Mutating a minibinder against KDO 8-P phosphatase

A tyrosine on a strand, beside a leucine-rich helix, marked the site on 3-deoxy-D-manno-octulosonate 8-phosphate phosphatase (KDO 8-P phosphatase) from Bacteroidales. All structures and outcomes here were computed, and none was measured.

Target sequence: MKKNLPKLVITDIDGVWTDGGMYYTAEGDVMKKFSVRDGWGVAMLRKHGVDTVIMTGENTEIVKQRARKLRIGRCYIGVQDKLQLAKLLCGELHISLQDIAFIGDDINDLPLLRTVGFSAAPADASDYIQKEVSYVTNRQGGRGAFREFVEKILYDCGLLHSTVESLLPQ

Starting binder, 84 residues: SSREEIERVQRMIRRELARVRRILSSSSSSSSSSIRSLQSSMRRLARLLIRLYMLPVGEEFNRLRRQYEELKRRVEELERRARR

The predicted pose of the binder on its target:
Amino acid sequence: MKKNLPKLVITDIDGVWTDGGMYYTAEGDVMKKFSVRDGWGVAMLRKHGVDTVIMTGENTEIVKQRARKLRIGRCYIGVQDKLQLAKLLCGELHISLQDIAFIGDDINDLPLLRTVGFSAAPADASDYIQKEVSYVTNRQGGRGAFREFVEKILYDCGLLHSTVESLLPQ
Amino acid sequence: SSREEIERVQRMIRRELARVRRILSSSSSSSSSSIRSLQSSMRRLARLLIRLYMLPVGEEFNRLRRQYEELKRRVEELERRARR
């Protein structure tokens, strides 16, 4: 059976868009490695008018820079309670938690993972987290897990093929 | 500054909360124009609470959030009755 598209997609960053590696000097957090594959996931959702929202516990400008490049308007860093923020977003946007798809990988994601309409975790998330979600990606964090999550959403809606074809040049 | 922005956002929230309370207490609160006004105000409140949540505030966020949630329940009740 085909499913309806979510009205909003929320994503964590560390361990989802990255491999979870933390690159520090005495000056603090200095870089993150992102996969180009995940940028296409954002574009695919945008094709259907579905916004991507970033929520990360990390308080870092690096994530804001990546969001700007991908034209993501809602990027929340330093978030301590992702479920509370998601509820406020639902109030602002007049949607419900069941209209949300969310991918996360660790303990601070659990309250939101347990409540959204469709939840996912990457292949390298702990077994404890993986057992709590609707879908475990085959790809690891930083290796296309977000892209796969988006493709799964579109596949379940019967939209993956047409979406990919619509993004071809010309 | 951060302190000045916190105070400004709090004032905006308090103004919107008061506006919602006035509409809810009026004799025409169930009219379609009143319900549209309430829906607009509740959306603005949620947006303002997101701004406040992302600032370094103490218990004041929780206090304003609880007031918002109480009014949200009342607005949802009016919406349900209007659909009958």
């Amino acid at each position: 059976m085909k499913k309806n598209l979510p009205k909003l997609v929320i994503t964590d960053i560390d361990g989802v868009w990255t491999d979870g590696g933390m690159y520090y000097t005495a000056e603090g957090d200095v870089m993150k490695k992102f996969s180009v594959r995940d940028g296409w996931g954002v574009a695919m959702l945008r094709k259907h008018g579905v916004d991507t929202v970033i929520m990360t516990g990390e308080n870092t400008e690096i994530v804001k820079q990546r969001a700007r490049k991908l034209r993501i308007g809602r990027c929340y860093i330093g978030v301590q309670d992702k479920l509370q923020l998601a509820k406020l977003l639902c109030g602002e946007l007049h949607i419900s938690l069941q209209d949300i798809a969310f991918i996360g990988d660790d303990i601070n994601d659990l309250p939101l993972l347990r409540t959204v309409g469709f939840s996912a975790a990457p292949a390298d998330a702990s077994d404890y987290i993986q057992k709590e979600v609707s879908y475990v990606t085959n790809r690891q964090g930083g290796r296309g897990a977000f892209r796969e999550f988006v493709e799964k959403i579109l596949y379940d809606c019967g939209l993956l093929h047409s979406t990919v074809e619509s993004l071809l040049p010309q | 500054s951060s302190r000045e922005e916190i105070e400004r956002v709090q004032r905006m929230i308090r103004r919107e909360l008061a506006r919602v309370r006035r509409i809810l207490s009026s004799s025409s609160s169930s009219s379609s124009s009143s319900i549209r006004s309430l829906q607009s105000s509740m959306r603005r409140l949620a947006r303002l609470l997101i701004r406040l949540y992302m600032l370094p505030v103490g218990e004041e966020f929780n206090r304003l959030r609880r007031q918002y949630e109480e009014l949200k329940r009342r607005v949802e009740e009016l919406e349900r009755r209007a659909r009958r």

The tyrosine, target Y76, lay near L85, L88 and L89, with polar D81, Q84, E92 and H94 around them. The binder met this surface with its second and third helices. Every mutation below was in the binder and was made on the best design so far, initially the starting sequence.

1. The I50M, Y68F mutant was predicted to perform far worse against the target than the starting design. Binder I50 had rested against target Y76, L85, L88 and L89, while Y68 only grazed L88 and G91. No reliable complex emerged. Flexible methionine may have suited that hydrophobic patch less than branched isoleucine, though the two mutations were not separated.

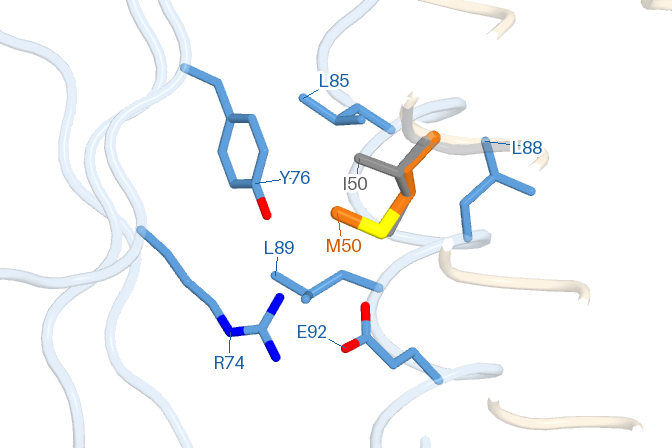
I50M near target Y76, L85, L88 and L89, with the old side chain gray, the new one orange and target residues blue. Dashes in these pictures mark polar contacts in a single prediction; only those that persist from model to model count as bonds in the text.

2. With Y53N and R65E, the modelled hold on the target loosened sharply. Binder Y53 had hydrogen-bonded to the backbone of target D81 and leaned on L85, and R65 had touched Q84. The mutant's placement was uncertain, but asparagine was probably too short to do both of the tyrosine's jobs.

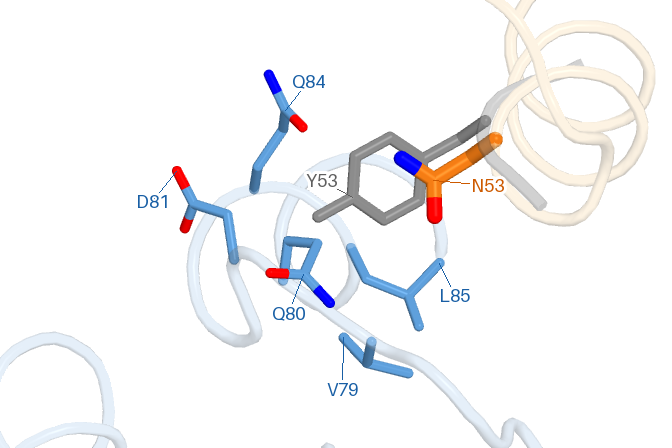
Y53N with target D81, Q84 and L85.

3. As for A46I, M54G and R73E, the binder ended up with weaker predicted binding. Isoleucine kept the alanine's contacts with target G91 and E92 and added L88, but glycine gave up the methionine's packing against Y76 and V79. Position 73 stayed out of contact. Elsewhere, binder E69 gained a hydrogen bond to target Q84, while R43 left target H94, R47 left E92 and I50 left L85, suggesting that the helix had shifted.

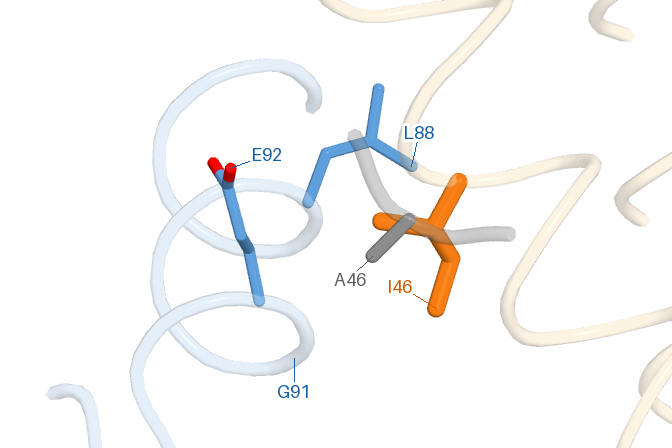
A46I with target L88, G91 and E92.

4. A46L, R47L and E69Q were expected to weaken binding greatly. Binder A46 had sat against target G91 and E92, R47 against E92, and E69 at the fringe of Q84. No dependable binding mode remained. Leucine may have crowded the close approach at 46, and the mutant also lost a positive charge beside the target's glutamate.

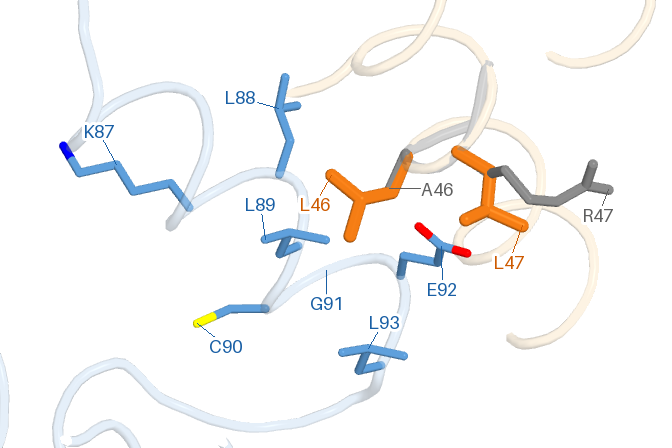
A46L and R47L, laid onto the earlier design's pose, with target L88, G91 and E92.

5. Once R43A and A46Q were present, the predicted hold slackened badly. The model could not settle on a complex. Alanine was probably too short to reach target H94 as binder R43 had, and glutamine again put bulk opposite target G91, where the lack of a side chain lets a helix come close.

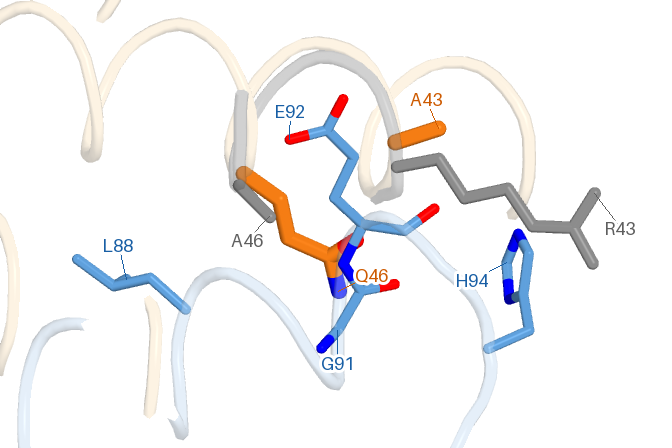
A46Q and R43A with target G91, E92 and H94.

6. The L49K, Y53K mutant performed far worse in the model than the best design so far. Binder L49 and Y53 had covered target L88 and L85. The mutant found no convincing position, plausibly because covering those leucines now meant drawing two charges out of water.

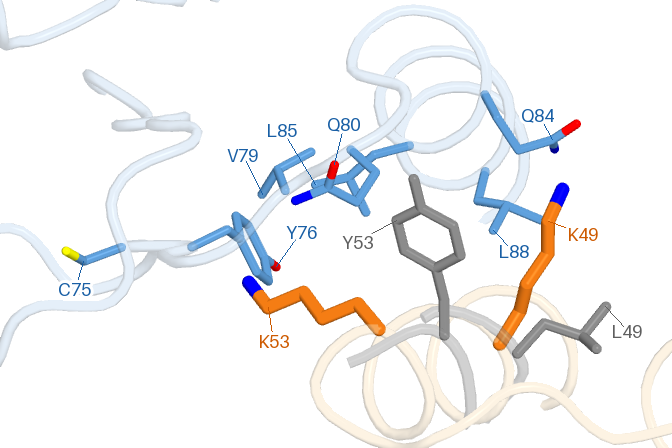
Y53K and L49K, laid onto the earlier design's pose, with target Q84, L85 and L88.

7. With Q10R and I50A, the computed grip became much looser. Binder Q10 had made no lasting target contact, whereas I50 had spanned target Y76 and three leucines. No trustworthy complex formed, and a hollow left by alanine at the center of the interface seemed the likelier cause.

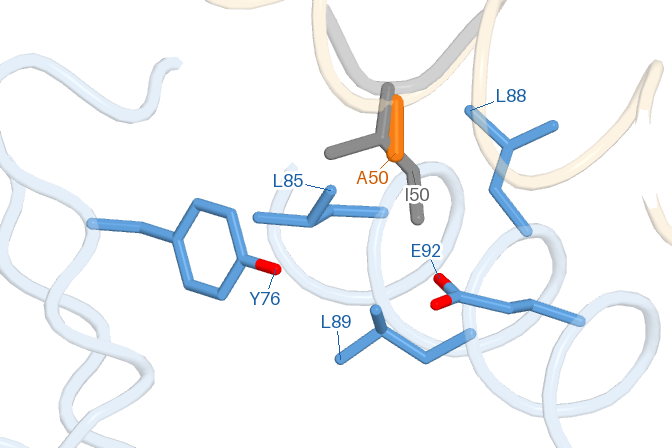
I50A with target Y76, L85, L88 and L89.

8. M54I, Y68F and E69D left the binder with far poorer predicted binding. Binder M54 had extended to target Y76 and V79, while the other two residues merely brushed the site. The mutant could not be placed reliably. Isoleucine, though hydrophobic, is shorter and branches near the backbone, so it may have lacked the reach.

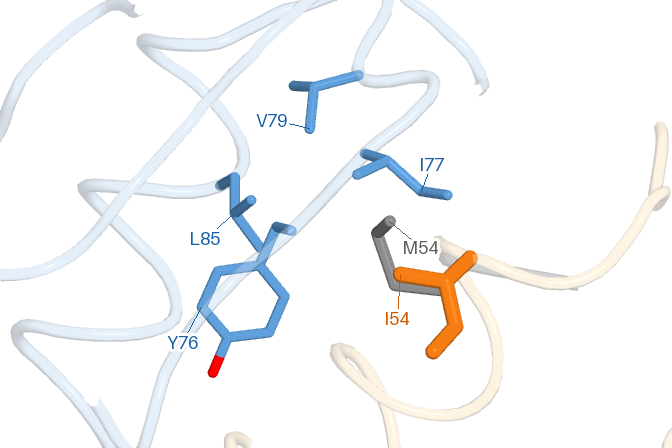
M54I with target Y76, I77 and V79.

9. R43M, L55A and V57A were predicted to strengthen binding. Where the arginine had touched target H94, methionine lay against E92. Binder R47 gained a salt bridge to that glutamate, and I50 reached it too. Removing a neighboring positive charge may have favored the salt bridge, but the two loop mutations, neither in steady target contact, could also have contributed. All three were carried forward.

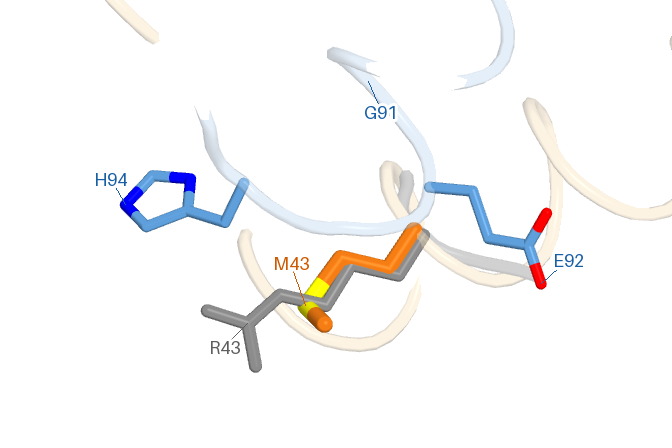
R43M with target G91, E92 and H94.

10. When L49V and F61I were added, the expected hold weakened drastically. Binder L49 and F61 had both pressed against target L88. The resulting complex was too uncertain to read, but two smaller side chains probably covered that leucine less well, even though both were hydrophobic.

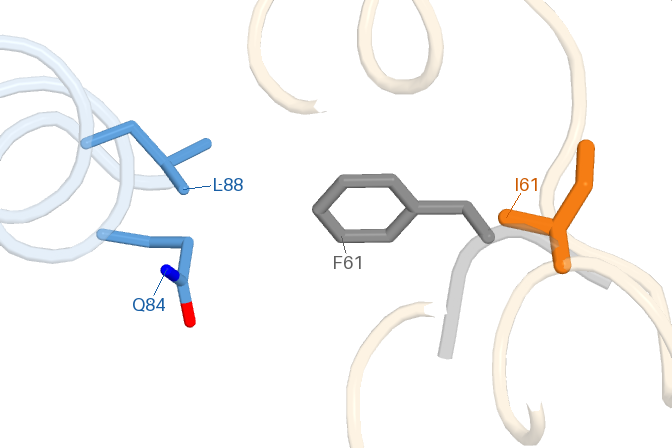
F61I, laid onto the earlier design's pose, with target Q84 and L88.

11. Against the target, the Y53K, Y68E mutant was computed to do far worse than the best design so far. It had no well-defined placement. Lysine again removed the ring that lay on target L85 and bonded to the D81 backbone, while glutamate put a charge where binder Y68 had skimmed target L88 and G91.

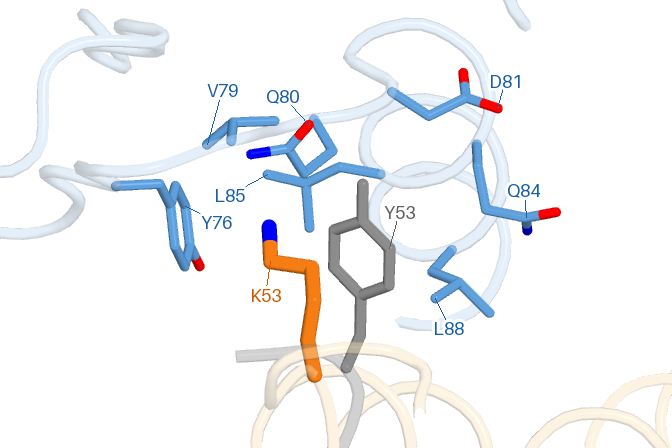
Y53K, laid onto the earlier design's pose, with target D81, L85 and L88.

12. With L17E, I23V and S40A, the predicted hold loosened. None of these positions steadily touched the target before or after, and binder Y53 even gained contacts with target V79 and Q84. The contacts did not explain the decline, although a charge replacing leucine might have disturbed the binder's own fold.

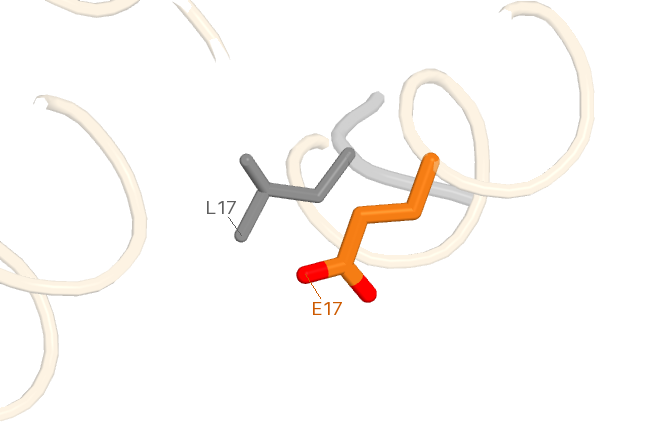
L17E, with the old binder laid onto the new pose and no target residue near enough to draw.

13. As for M43Y and R65Q, modelled binding ended up much weaker. Binder M43 had lain against target E92, and R65 against Q84. No credible complex was found. A rigid ring may have fitted less easily than methionine, or the shorter glutamine may have fallen short of its partner.

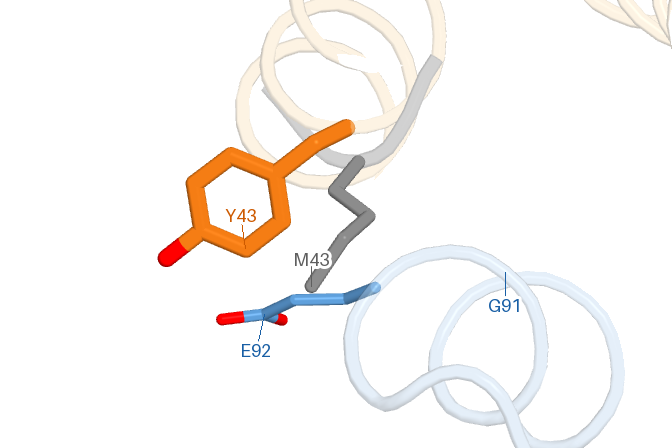
M43Y with target G91 and E92.

14. M54Q and Y68F were expected to cost a great deal of binding. Glutamine kept the methionine's contact with target Y76 and added a hydrogen bond to the I77 backbone. Phenylalanine settled against target L88 and binder Y53 reached V79, but binder F61 lost L88. The new bond may not have repaid the loss of nonpolar packing.

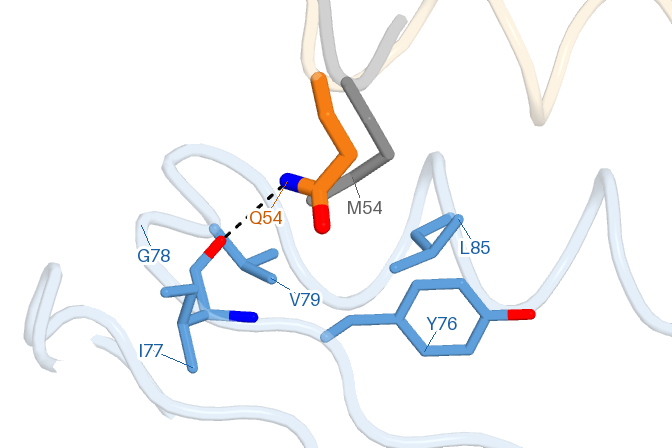
M54Q with target Y76, I77 and V79.

15. Once Q10V and L78V were present, the predicted hold tightened greatly. Neither position, in the first and third helices respectively, had steady target contact before or after. The only gain was a hydrogen bond from binder R65 to target Q84. The helices may have settled differently, but the contacts hardly explained so large an effect. Both mutations were kept.

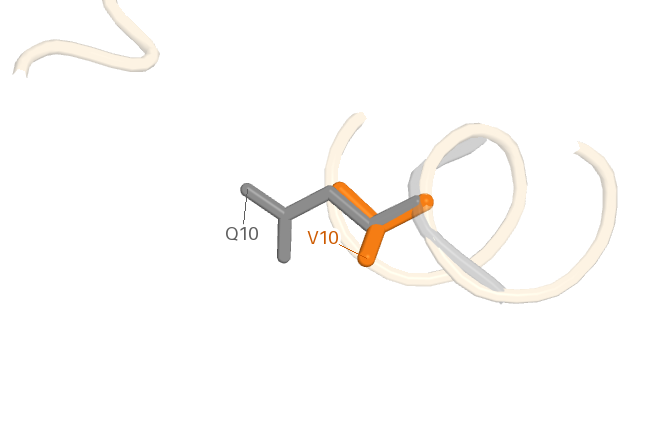
Q10V, with no target residue close enough to draw.

16. The A46G, R47W mutant was predicted to perform worse than the best design so far. Glycine only grazed target G91 and E92, where alanine had fitted closely, and tryptophan kept the arginine's contact with E92 without its charge. Binder I50 lost E92, while Q39 reached target H94. Glycine may have left a gap or softened the helix.

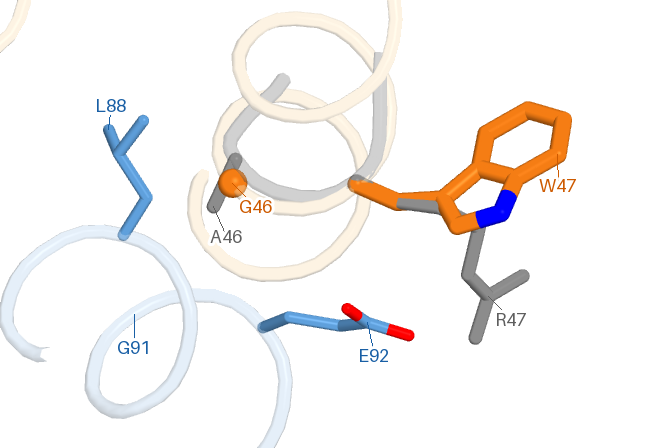
A46G and R47W with target L88, G91 and E92.

17. With Y53V and F61Y, the modelled hold loosened severely. Valine lost the hydrogen bond to target D81 and only brushed L85. The new tyrosine at 61 kept the phenylalanine's contacts with target Q84 and L88 and added a hydrogen bond to Q84, which pointed to position 53 as the more probable cause.

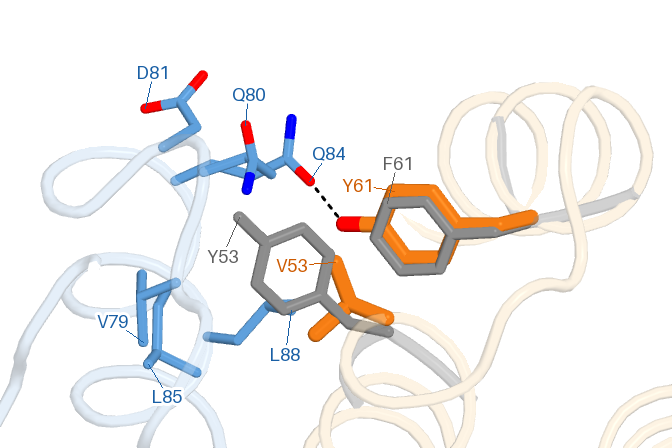
Y53V and F61Y with target D81, Q84, L85 and L88.

18. L49Y and E79L left the binder with far weaker expected binding. Binder L49 had nestled against target L88, while binder E79 had made only glancing contact with target H94. No reliable complex emerged, perhaps because tyrosine was too bulky for the leucine's place.

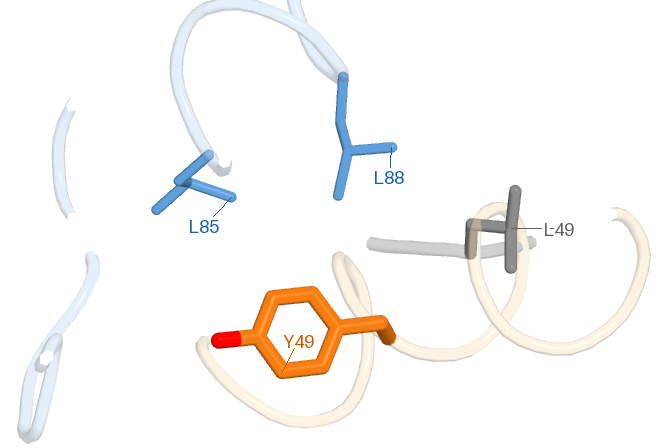
L49Y with target L85 and L88.

The best design overall was mutant 15, which carried Q10V, R43M, L55A, V57A and L78V. Its interface was modelled with confidence, and it was predicted to bind far better than the starting design.

Final sequence: SSREEIERVVRMIRRELARVRRILSSSSSSSSSSIRSLQSSMMRLARLLIRLYMAPAGEEFNRLRRQYEELKRRVEEVERRARR

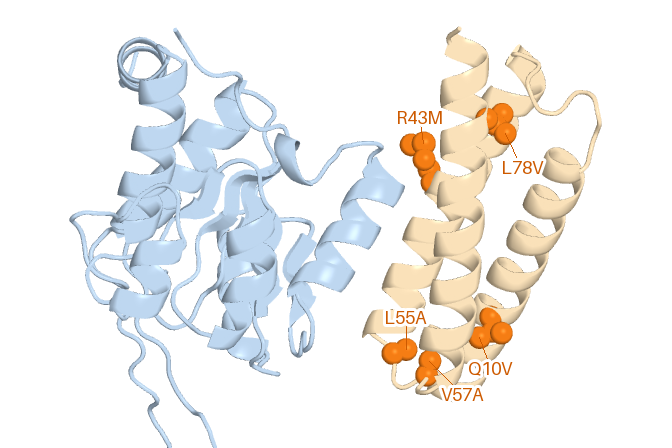
The final complex, with the target pale blue, the binder pale orange and side chains that differ from the start as orange spheres.

Because mutations always came in groups, each preference remained an inference. The predictions favored a hydrophobic center on the binder: branched I50 against target Y76, L85, L88 and L89, long M54 reaching Y76 and V79, and L49 and F61 covering L88. They favored tyrosine at 53, able both to lie on target L85 and to bond to the D81 backbone, and a small alanine at 46 opposite target G91. At the rim, they favored flexible M43 by target E92 and H94, R47 beside E92, and R65 hydrogen-bonding to Q84. The changes to avoid were charges over the target's leucines, smaller or reshaped central side chains, replacement of Y53, and either added bulk or glycine at 46.